# Fitting a nanobody to the side of a helical bundle

The side of a helical bundle poses an awkward chemical problem: its nonpolar surface lies among long, charged side chains, and a binder has to cover the former without stripping the latter of water or partners. The target here is a bacterial four helix bundle protein, and the binder is a 120-residue nanobody. All structures and binding effects described here are computed predictions, not measurements.

Target sequence: MKNIAAEKSYAFAVKIVQLCRKTSDLHRESVLTRQLLRSGTSIGANVEEAIGGQSRRDFASKIGIAYKEARETHYWLRLLQDSGIIEEETARRYLEDCQELKRILAATLLTINGTRSR

Starting nanobody: EVQLVESGGGLVKPGGSLRLSCAASGFTVSTRIMAWFRQAPGKEREFVSAIFPDGSTSYADSVKGRFTISRDNAKNSLYLQMNSLRAEDTAVYYCAAPADEGFANFELYWGQGTLVTVSS

Structure prediction before any mutation:
Amino acid sequence: MKNIAAEKSYAFAVKIVQLCRKTSDLHRESVLTRQLLRSGTSIGANVEEAIGGQSRRDFASKIGIAYKEARETHYWLRLLQDSGIIEEETARRYLEDCQELKRILAATLLTINGTRSR
Amino acid sequence: EVQLVESGGGLVKPGGSLRLSCAASGFTVSTRIMAWFRQAPGKEREFVSAIFPDGSTSYADSVKGRFTISRDNAKNSLYLQMNSLRAEDTAVYYCAAPADEGFANFELYWGQGTLVTVSS
């Protein structure tokens, strides 16, 4: 059975690595690019940890962290776009992918939290 | 104080339709993730559908194509249109929203629920 969050978050991480390399080479900006790289790749890393977790609570905790990382990644992408470091059309594609991940992770958290007691 | 009040439940024959409403107070529906859950007798509460601030939606596989979540921002209300109802859709339906949109905790605001019975 496929895990959509794991598949999409890994694909997104690959795209983030590529974007960060190109951005660093083109603009010699390393501080903001490192922040984007860390947060953007952490989404999938935390999803992988969630899948390997030993309890539902542990799973929910790791997905919660992945969601926070996706929110942070969205912030860095907006900052790089608004500061002119990455082109608007490029940023738009990454922002769309990031928003999709946020929705998938939020739906997962809703499912987990809603099947538990109030 | 946040309140979620569901209405529109009732008895309906298989194949029928119902529209559930959830009136919200204490926050603005359009800026939040809003969700429907249901709990059948003797079963765990399960996710049904969600609508996000950007208008996108998510559905449990068991209801896709039959149920439609929507909202009316002017009335600060959430809706669930249920078509092609089946006996297994019999449940108490709950309106819900995350207490924290960042999911820093796992708390949800809940309504009191509205009973939907699908029976011949």

Numbering runs sequentially along each chain, with no antibody scheme. At the outset, the binder's framework residues F37 and F47 rest on target L110, CDR2 lies over target R103 and A106, and CDR3 reaches from target Y67 to N113. Each variant is made from, and compared with, the best design so far, called the parent sequence.

## CDR2 and the CDR3 flank

The first variant is D54N/S56R in CDR2, where D54 has no lasting partner and S56 leans on target R103. It ranks lower, and the starting sequence stays. No reliable pose emerges, although losing an acid and adding an arginine beside R103 could plausibly cause repulsion.

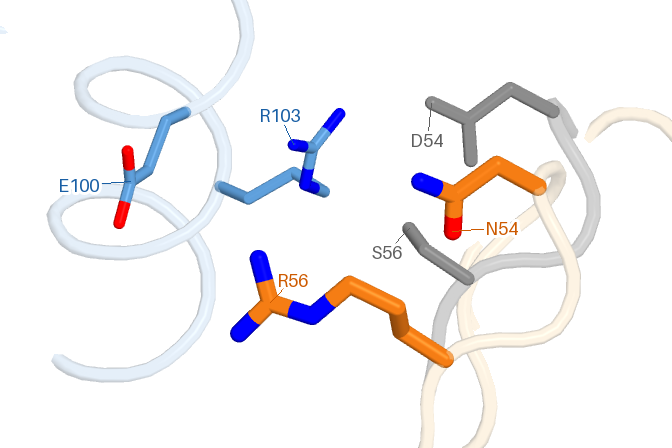
D54N/S56R near target E100 and R103, with old side chains gray, new ones orange and target residues blue. Dashes in these pictures mark polar contacts in a single prediction; the text counts only contacts that most of the models share.

F106G removes a CDR3 ring that lies against target A60 and N113. The variant is a better predicted binder and becomes the parent sequence. The glycine only grazes target N113 and R116, so the benefit may come from shedding an awkward ring or freeing the backbone.

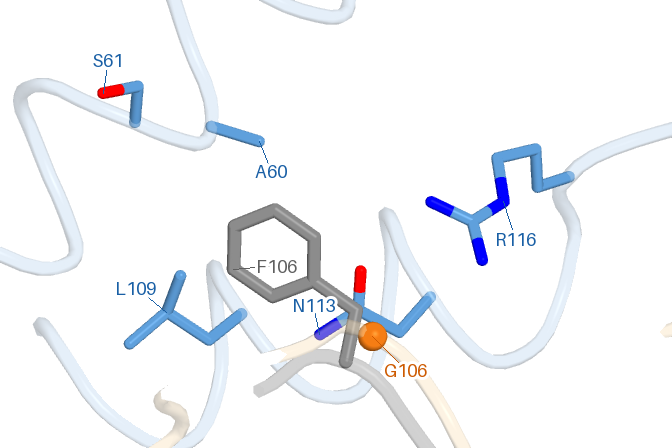
F106G with target A60, S61, L109, N113 and R116.

## The loops around target L110 and Y67

I33L/P98L/L108V changes three binder residues around target L110: P98 rests on it, while I33 and L108 only brush it. The calculation strongly disfavors this variant. It cannot be placed with confidence, and no single mutation can be blamed, though the result shows that staying nonpolar is no guarantee.

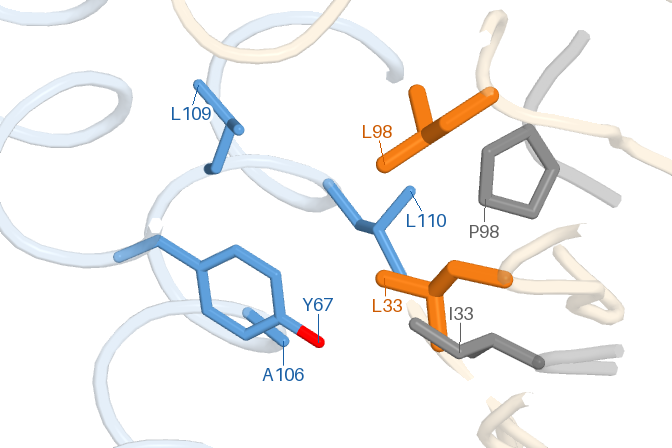
I33L and P98L with target Y67, A106, L109 and L110.

In S56G/F103I/G106K, the serine starts against target R103, the phenylalanine covers target Y67, A106, L109 and L110, and the glycine is near N113. The ranking hardly moves, and the parent sequence is kept. Isoleucine retains the ring's partners except A106, and lysine reaches N113, but contact with R103 fades and binder P98 leaves L110. Gains and losses may cancel.

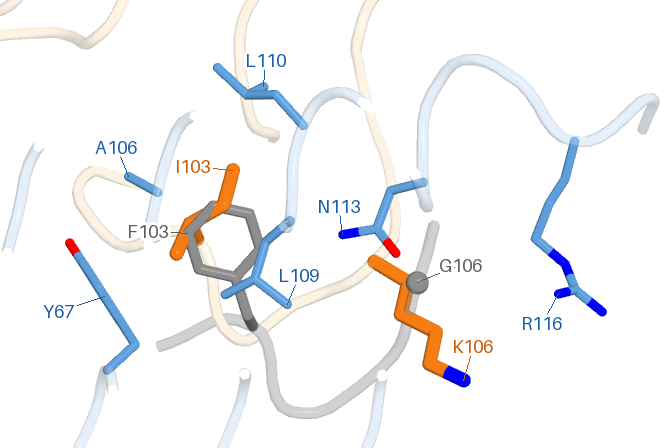
F103I and G106K with target Y67, A106, L109, L110, N113 and R116.

S58W/E101Y/G106Y puts aromatics at three lightly engaged positions, near target A107, Y67 and N113 respectively. This is a much poorer predicted binder. The tryptophan meets target I104 and A107, and binder Y106 meets L109 and N113, with a backbone hydrogen bond to the latter. Binder P98 loses L110, but the contacts otherwise do little to explain the drop.

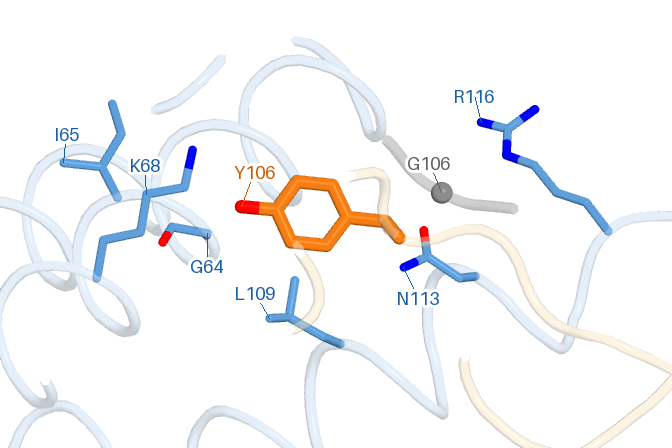
G106Y among target G64, I65, K68, L109, N113 and R116.

A35W/E101I/L108R replaces an alanine sitting directly on target L110, a glutamate skimming target Y67 and R71, and a leucine loosely beside N113. The variant ranks far lower and has no dependable pose. Tryptophan may be too large for the alanine's space, though the other mutations could contribute.

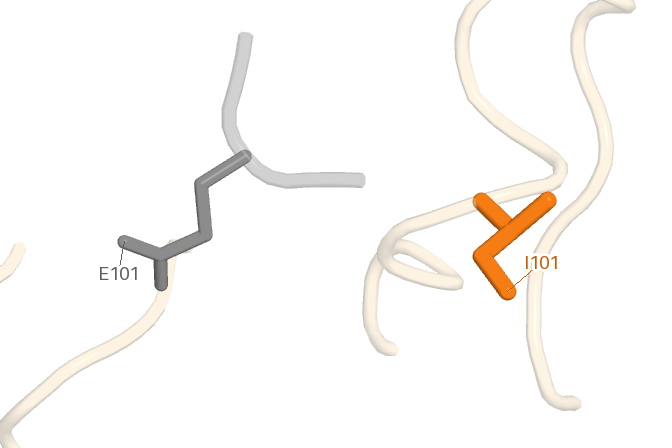
E101I with the variant laid onto the parent's pose, where no target residue is near enough to draw.

P98V/E101Q alters the proline on target L110 and that same peripheral glutamate. The pair is expected to reduce affinity. Valine scarcely reaches L110 and glutamine finds no steady partner; binder A104 picks up target K68, while binder F47 loses T111. Thinner cover over L110 is one possible cause.

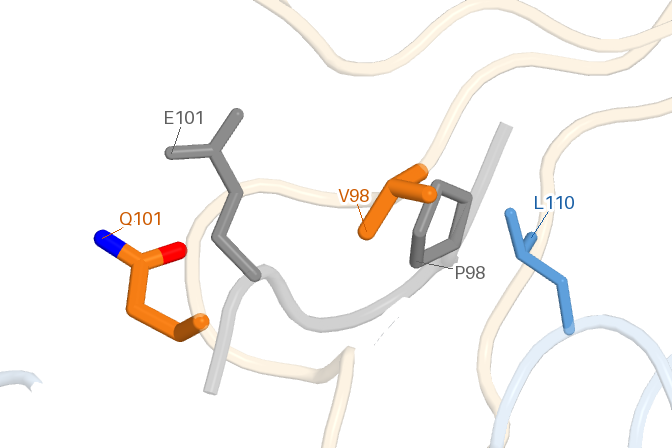
P98V/E101Q with target L110.

F103W, on its own, enlarges the ring that spans target Y67, A106, L109 and L110. It is disfavored by the calculation. Tryptophan keeps only Y67, and binder P98 also comes off L110. The larger ring probably cannot sit in the same place, and nothing makes up the lost packing.

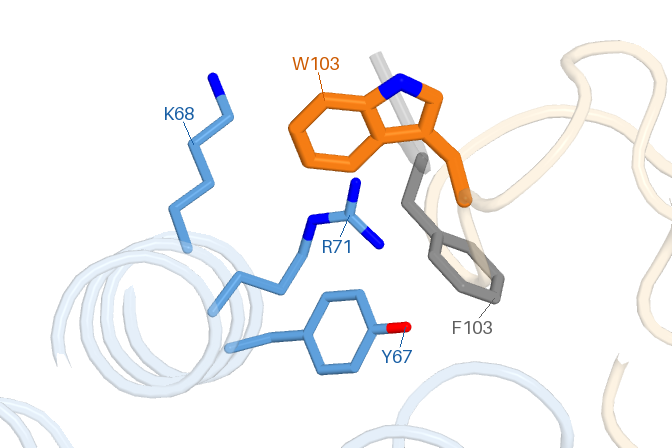
F103W with target Y67, K68 and R71, the old binder laid onto the new pose.

## The helix face from target Q99 to N113

A50L/D54E lengthens two CDR2 side chains: an alanine just within reach of target L110, and an aspartate that now hydrogen-bonds to target Q99. The variant ranks higher, and both mutations are carried forward. Leucine covers target A106, A107 and L110, plausibly filling the space above the two small alanines, although binder P98 loosens from L110. Glutamate keeps the Q99 bond and also lies along that residue. Binder S56 gains its own bond to Q99, and binder F52 reaches K102. The two mutations share the credit.

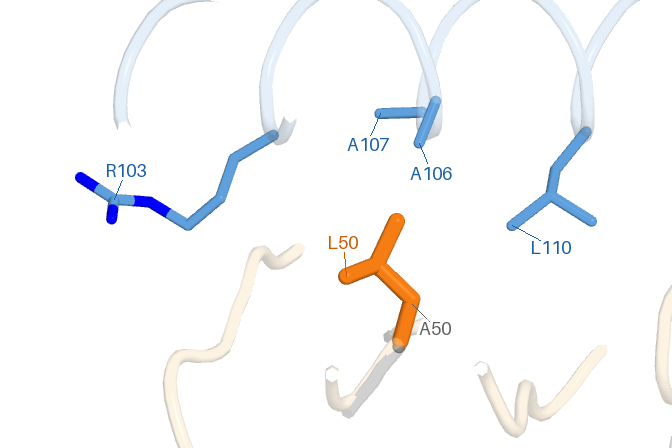
A50L with target R103, A106, A107 and L110.

E101R/A104P/L108F changes CDR3, where E101 skims target Y67 and R71, A104 has no regular partner, and L108 lies on target N113. Predicted binding is far poorer. Proline settles on target Y67, A106, L109 and L110, and the new phenylalanine adds L110, but binder F103 loses A106, L109 and L110. The loop seems to rearrange, largely trading one set of contacts for another.

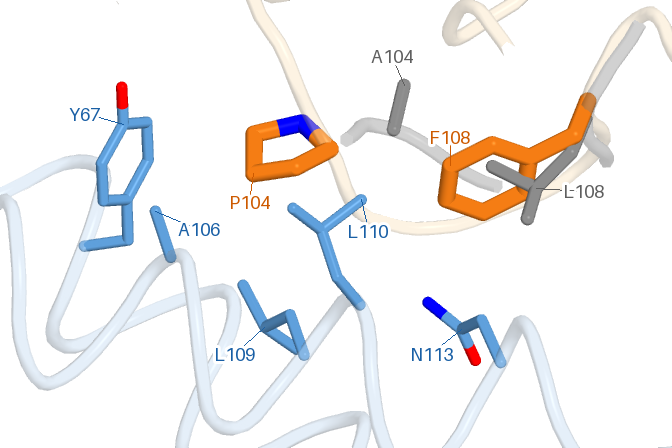
A104P and L108F with target Y67, A106, L109, L110 and N113, the old binder laid onto the new pose.

F52L/P98L/F103L introduces three leucines. In the parent sequence, F52 contacts target Y67, K102, R103 and A106, P98 grazes L110, and F103 bridges Y67 and the patch around L110. The calculation favors this variant, which becomes the parent sequence. L98 now sits on L110, L52 keeps K102 and R103, and L103 keeps only Y67. Binder I33 closes onto Y67 and A106, and binder E54 forms a salt bridge with K102. Removing the rings may let these neighbors approach. P98L was also in a strongly disfavored variant, so the accompanying changes evidently matter.

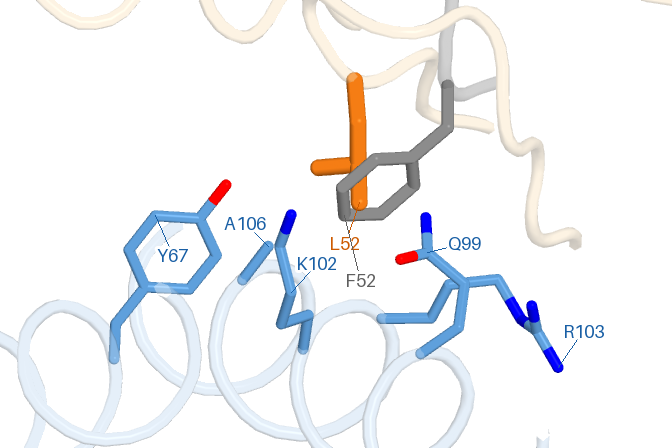
F52L with target Y67, Q99, K102, R103 and A106.

L52H/G106H replaces the leucine on target K102 and R103, along with the glycine whose backbone now hydrogen-bonds to target N113. A large loss of affinity is predicted, with no trustworthy pose. Histidine may suit the nonpolar stems of those basic residues poorly, or a ring at binder position 106 may again be awkward.

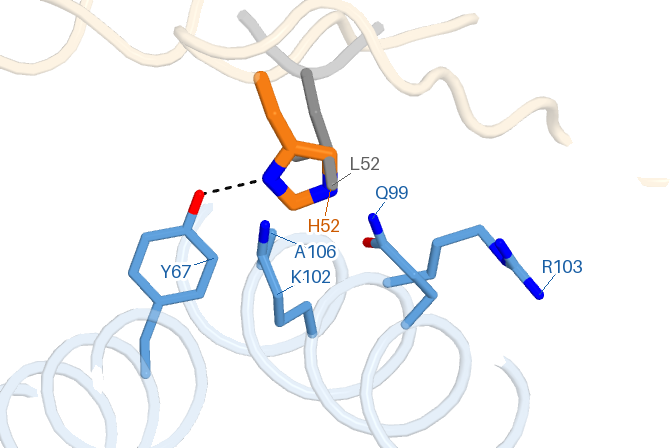
L52H with target Y67, Q99, K102, R103 and A106.

S56H/L98F enlarges a serine hydrogen-bonded to target Q99 and R103 and the leucine on target L110. This variant ranks lower. Phenylalanine adds target L109, but histidine loses both hydrogen bonds and merely rests against Q99. The extra nonpolar contact may not repay the lost polar ones.

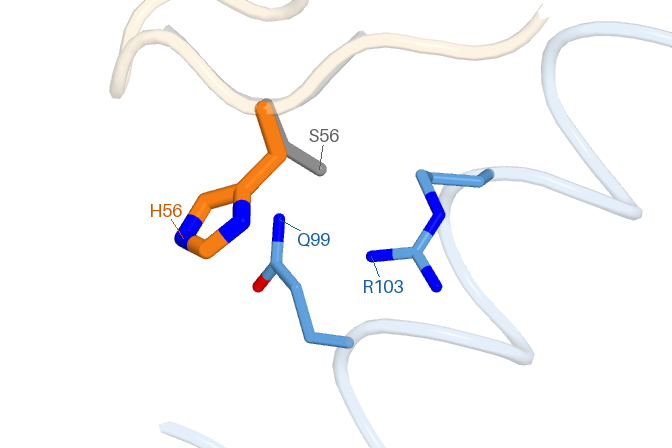
S56H beside target Q99 and R103.

L50V/G102Y shortens the leucine over target A106, A107 and L110 and replaces a glycine with no stable contact. The result is a much poorer predicted binder. Valine reaches only L110, and tyrosine finds no partner. Uncovering the alanines is a likely cost, though losing the glycine could also strain CDR3.

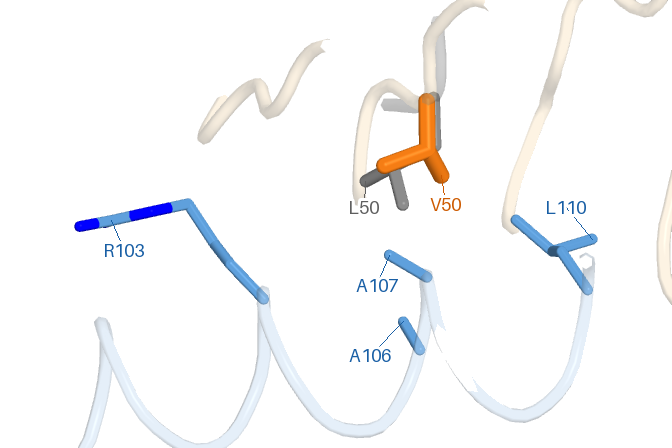
L50V with target R103, A106, A107 and L110.

L50Y/L103V enlarges that same leucine and shortens the one on target Y67. It is strongly disfavored by the calculation. Tyrosine keeps the leucine's partners and hydrogen-bonds to the backbone of target R103, while valine meets K68 instead of Y67. Binder F47, L52 and S56 lose their packing against L110, K102 and Q99 respectively, as if the surfaces were wedged apart.

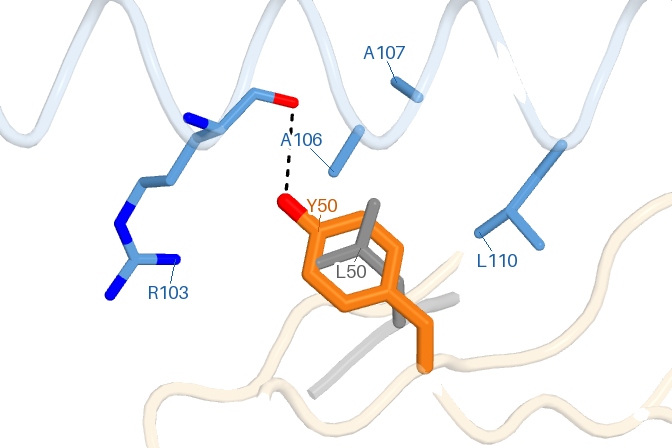
L50Y with target R103, A106, A107 and L110.

## The CDR3 rim and the central patch

L103T/L108D puts polar side chains in place of the leucines on target Y67 and N113. The variant ranks far below the parent sequence. Aspartate hydrogen-bonds to N113, but threonine has no lasting contact, and binder A35 and F47 both leave target L110. The lost nonpolar packing probably outweighs the gains.

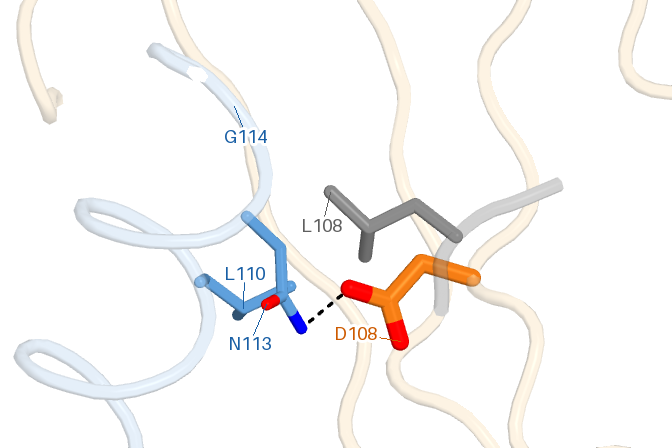
L108D with target L110, N113 and G114.

L108N changes only the leucine on target N113. Predicted affinity is essentially unchanged, and the mutation is not kept. Asparagine hydrogen-bonds to N113 and the backbone of target L110, but the pose shifts: binder F47 leaves L110, and binder S56 loses its bond to Q99. The exchange appears roughly even.

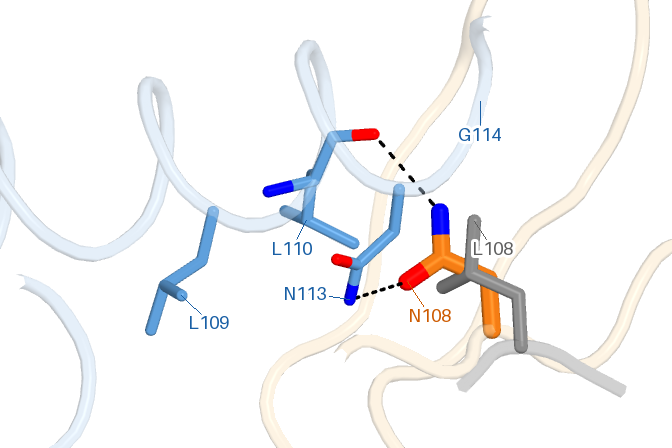
L108N with target L109, L110, N113 and G114.

G102R adds a long, charged side chain at a CDR3 position with no steady partner. It ranks about level with the parent sequence, which stays. Arginine only brushes target K68 and probably remains mostly in water; binder S56 loses its Q99 bond without evident cost.

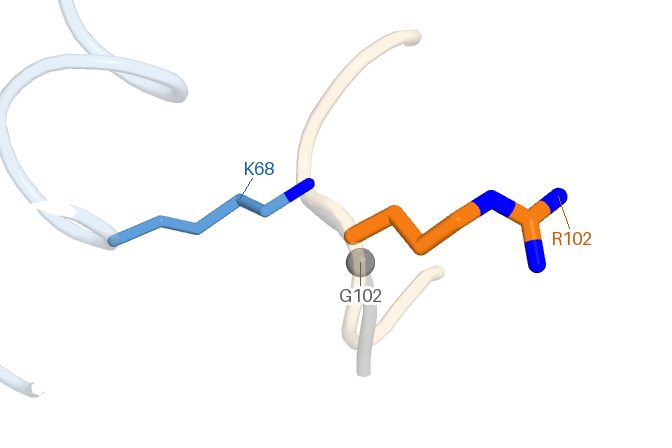
G102R near target K68.

L50Y now comes alone, replacing the leucine over target A106, A107 and L110. It is expected to reduce affinity sharply. Tyrosine again bonds to the backbone of target R103, and binder F47, L52 and S56 again lose packing. This mutation is therefore enough to cause a large drop without L103V, probably because the ring is too bulky for the space.

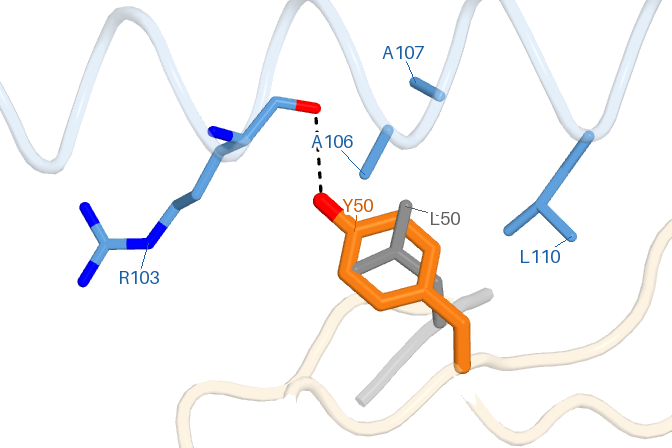
The single mutation L50Y with target R103, A106, A107 and L110.

## The whole interface

The best design carries A50L/F52L/D54E/P98L/F103L/G106 in place of the starting residues, the glycine coming from F106G. It ranks far above the starting nanobody, and its interface is predicted with confidence.

Final sequence: EVQLVESGGGLVKPGGSLRLSCAASGFTVSTRIMAWFRQAPGKEREFVSLILPEGSTSYADSVKGRFTISRDNAKNSLYLQMNSLRAEDTAVYYCAALADEGLANGELYWGQGTLVTVSS

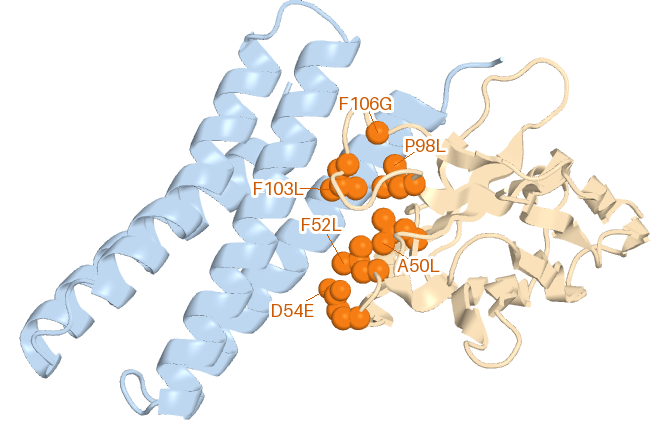
The final complex, with the target pale blue, the binder pale orange and side chains that differ from the start as orange spheres.

The predictions favor a close-fitting nonpolar cover over target A106, A107 and L110, supplied by binder I33, A35, F37, F47, L50 and L98. Size matters most clearly at position 50, where leucine is preferred to tyrosine and, on less direct evidence, to valine. Binder I33 and L103 extend the cover to target Y67.

Toward target Q99, K102 and R103, the favored arrangement is leucine at binder position 52, glutamate at 54 for the salt bridge, and a small hydrogen-bonding serine at 56. Near target N113, the calculation favors glycine at binder position 106 and accepts leucine or asparagine at 108.

The predictions argue against added bulk: tyrosine at binder position 50, tryptophan at 103 and rings at 106. They also warn against new hydrogen bonds that cost the existing packing around target L110, a trade that at best breaks even.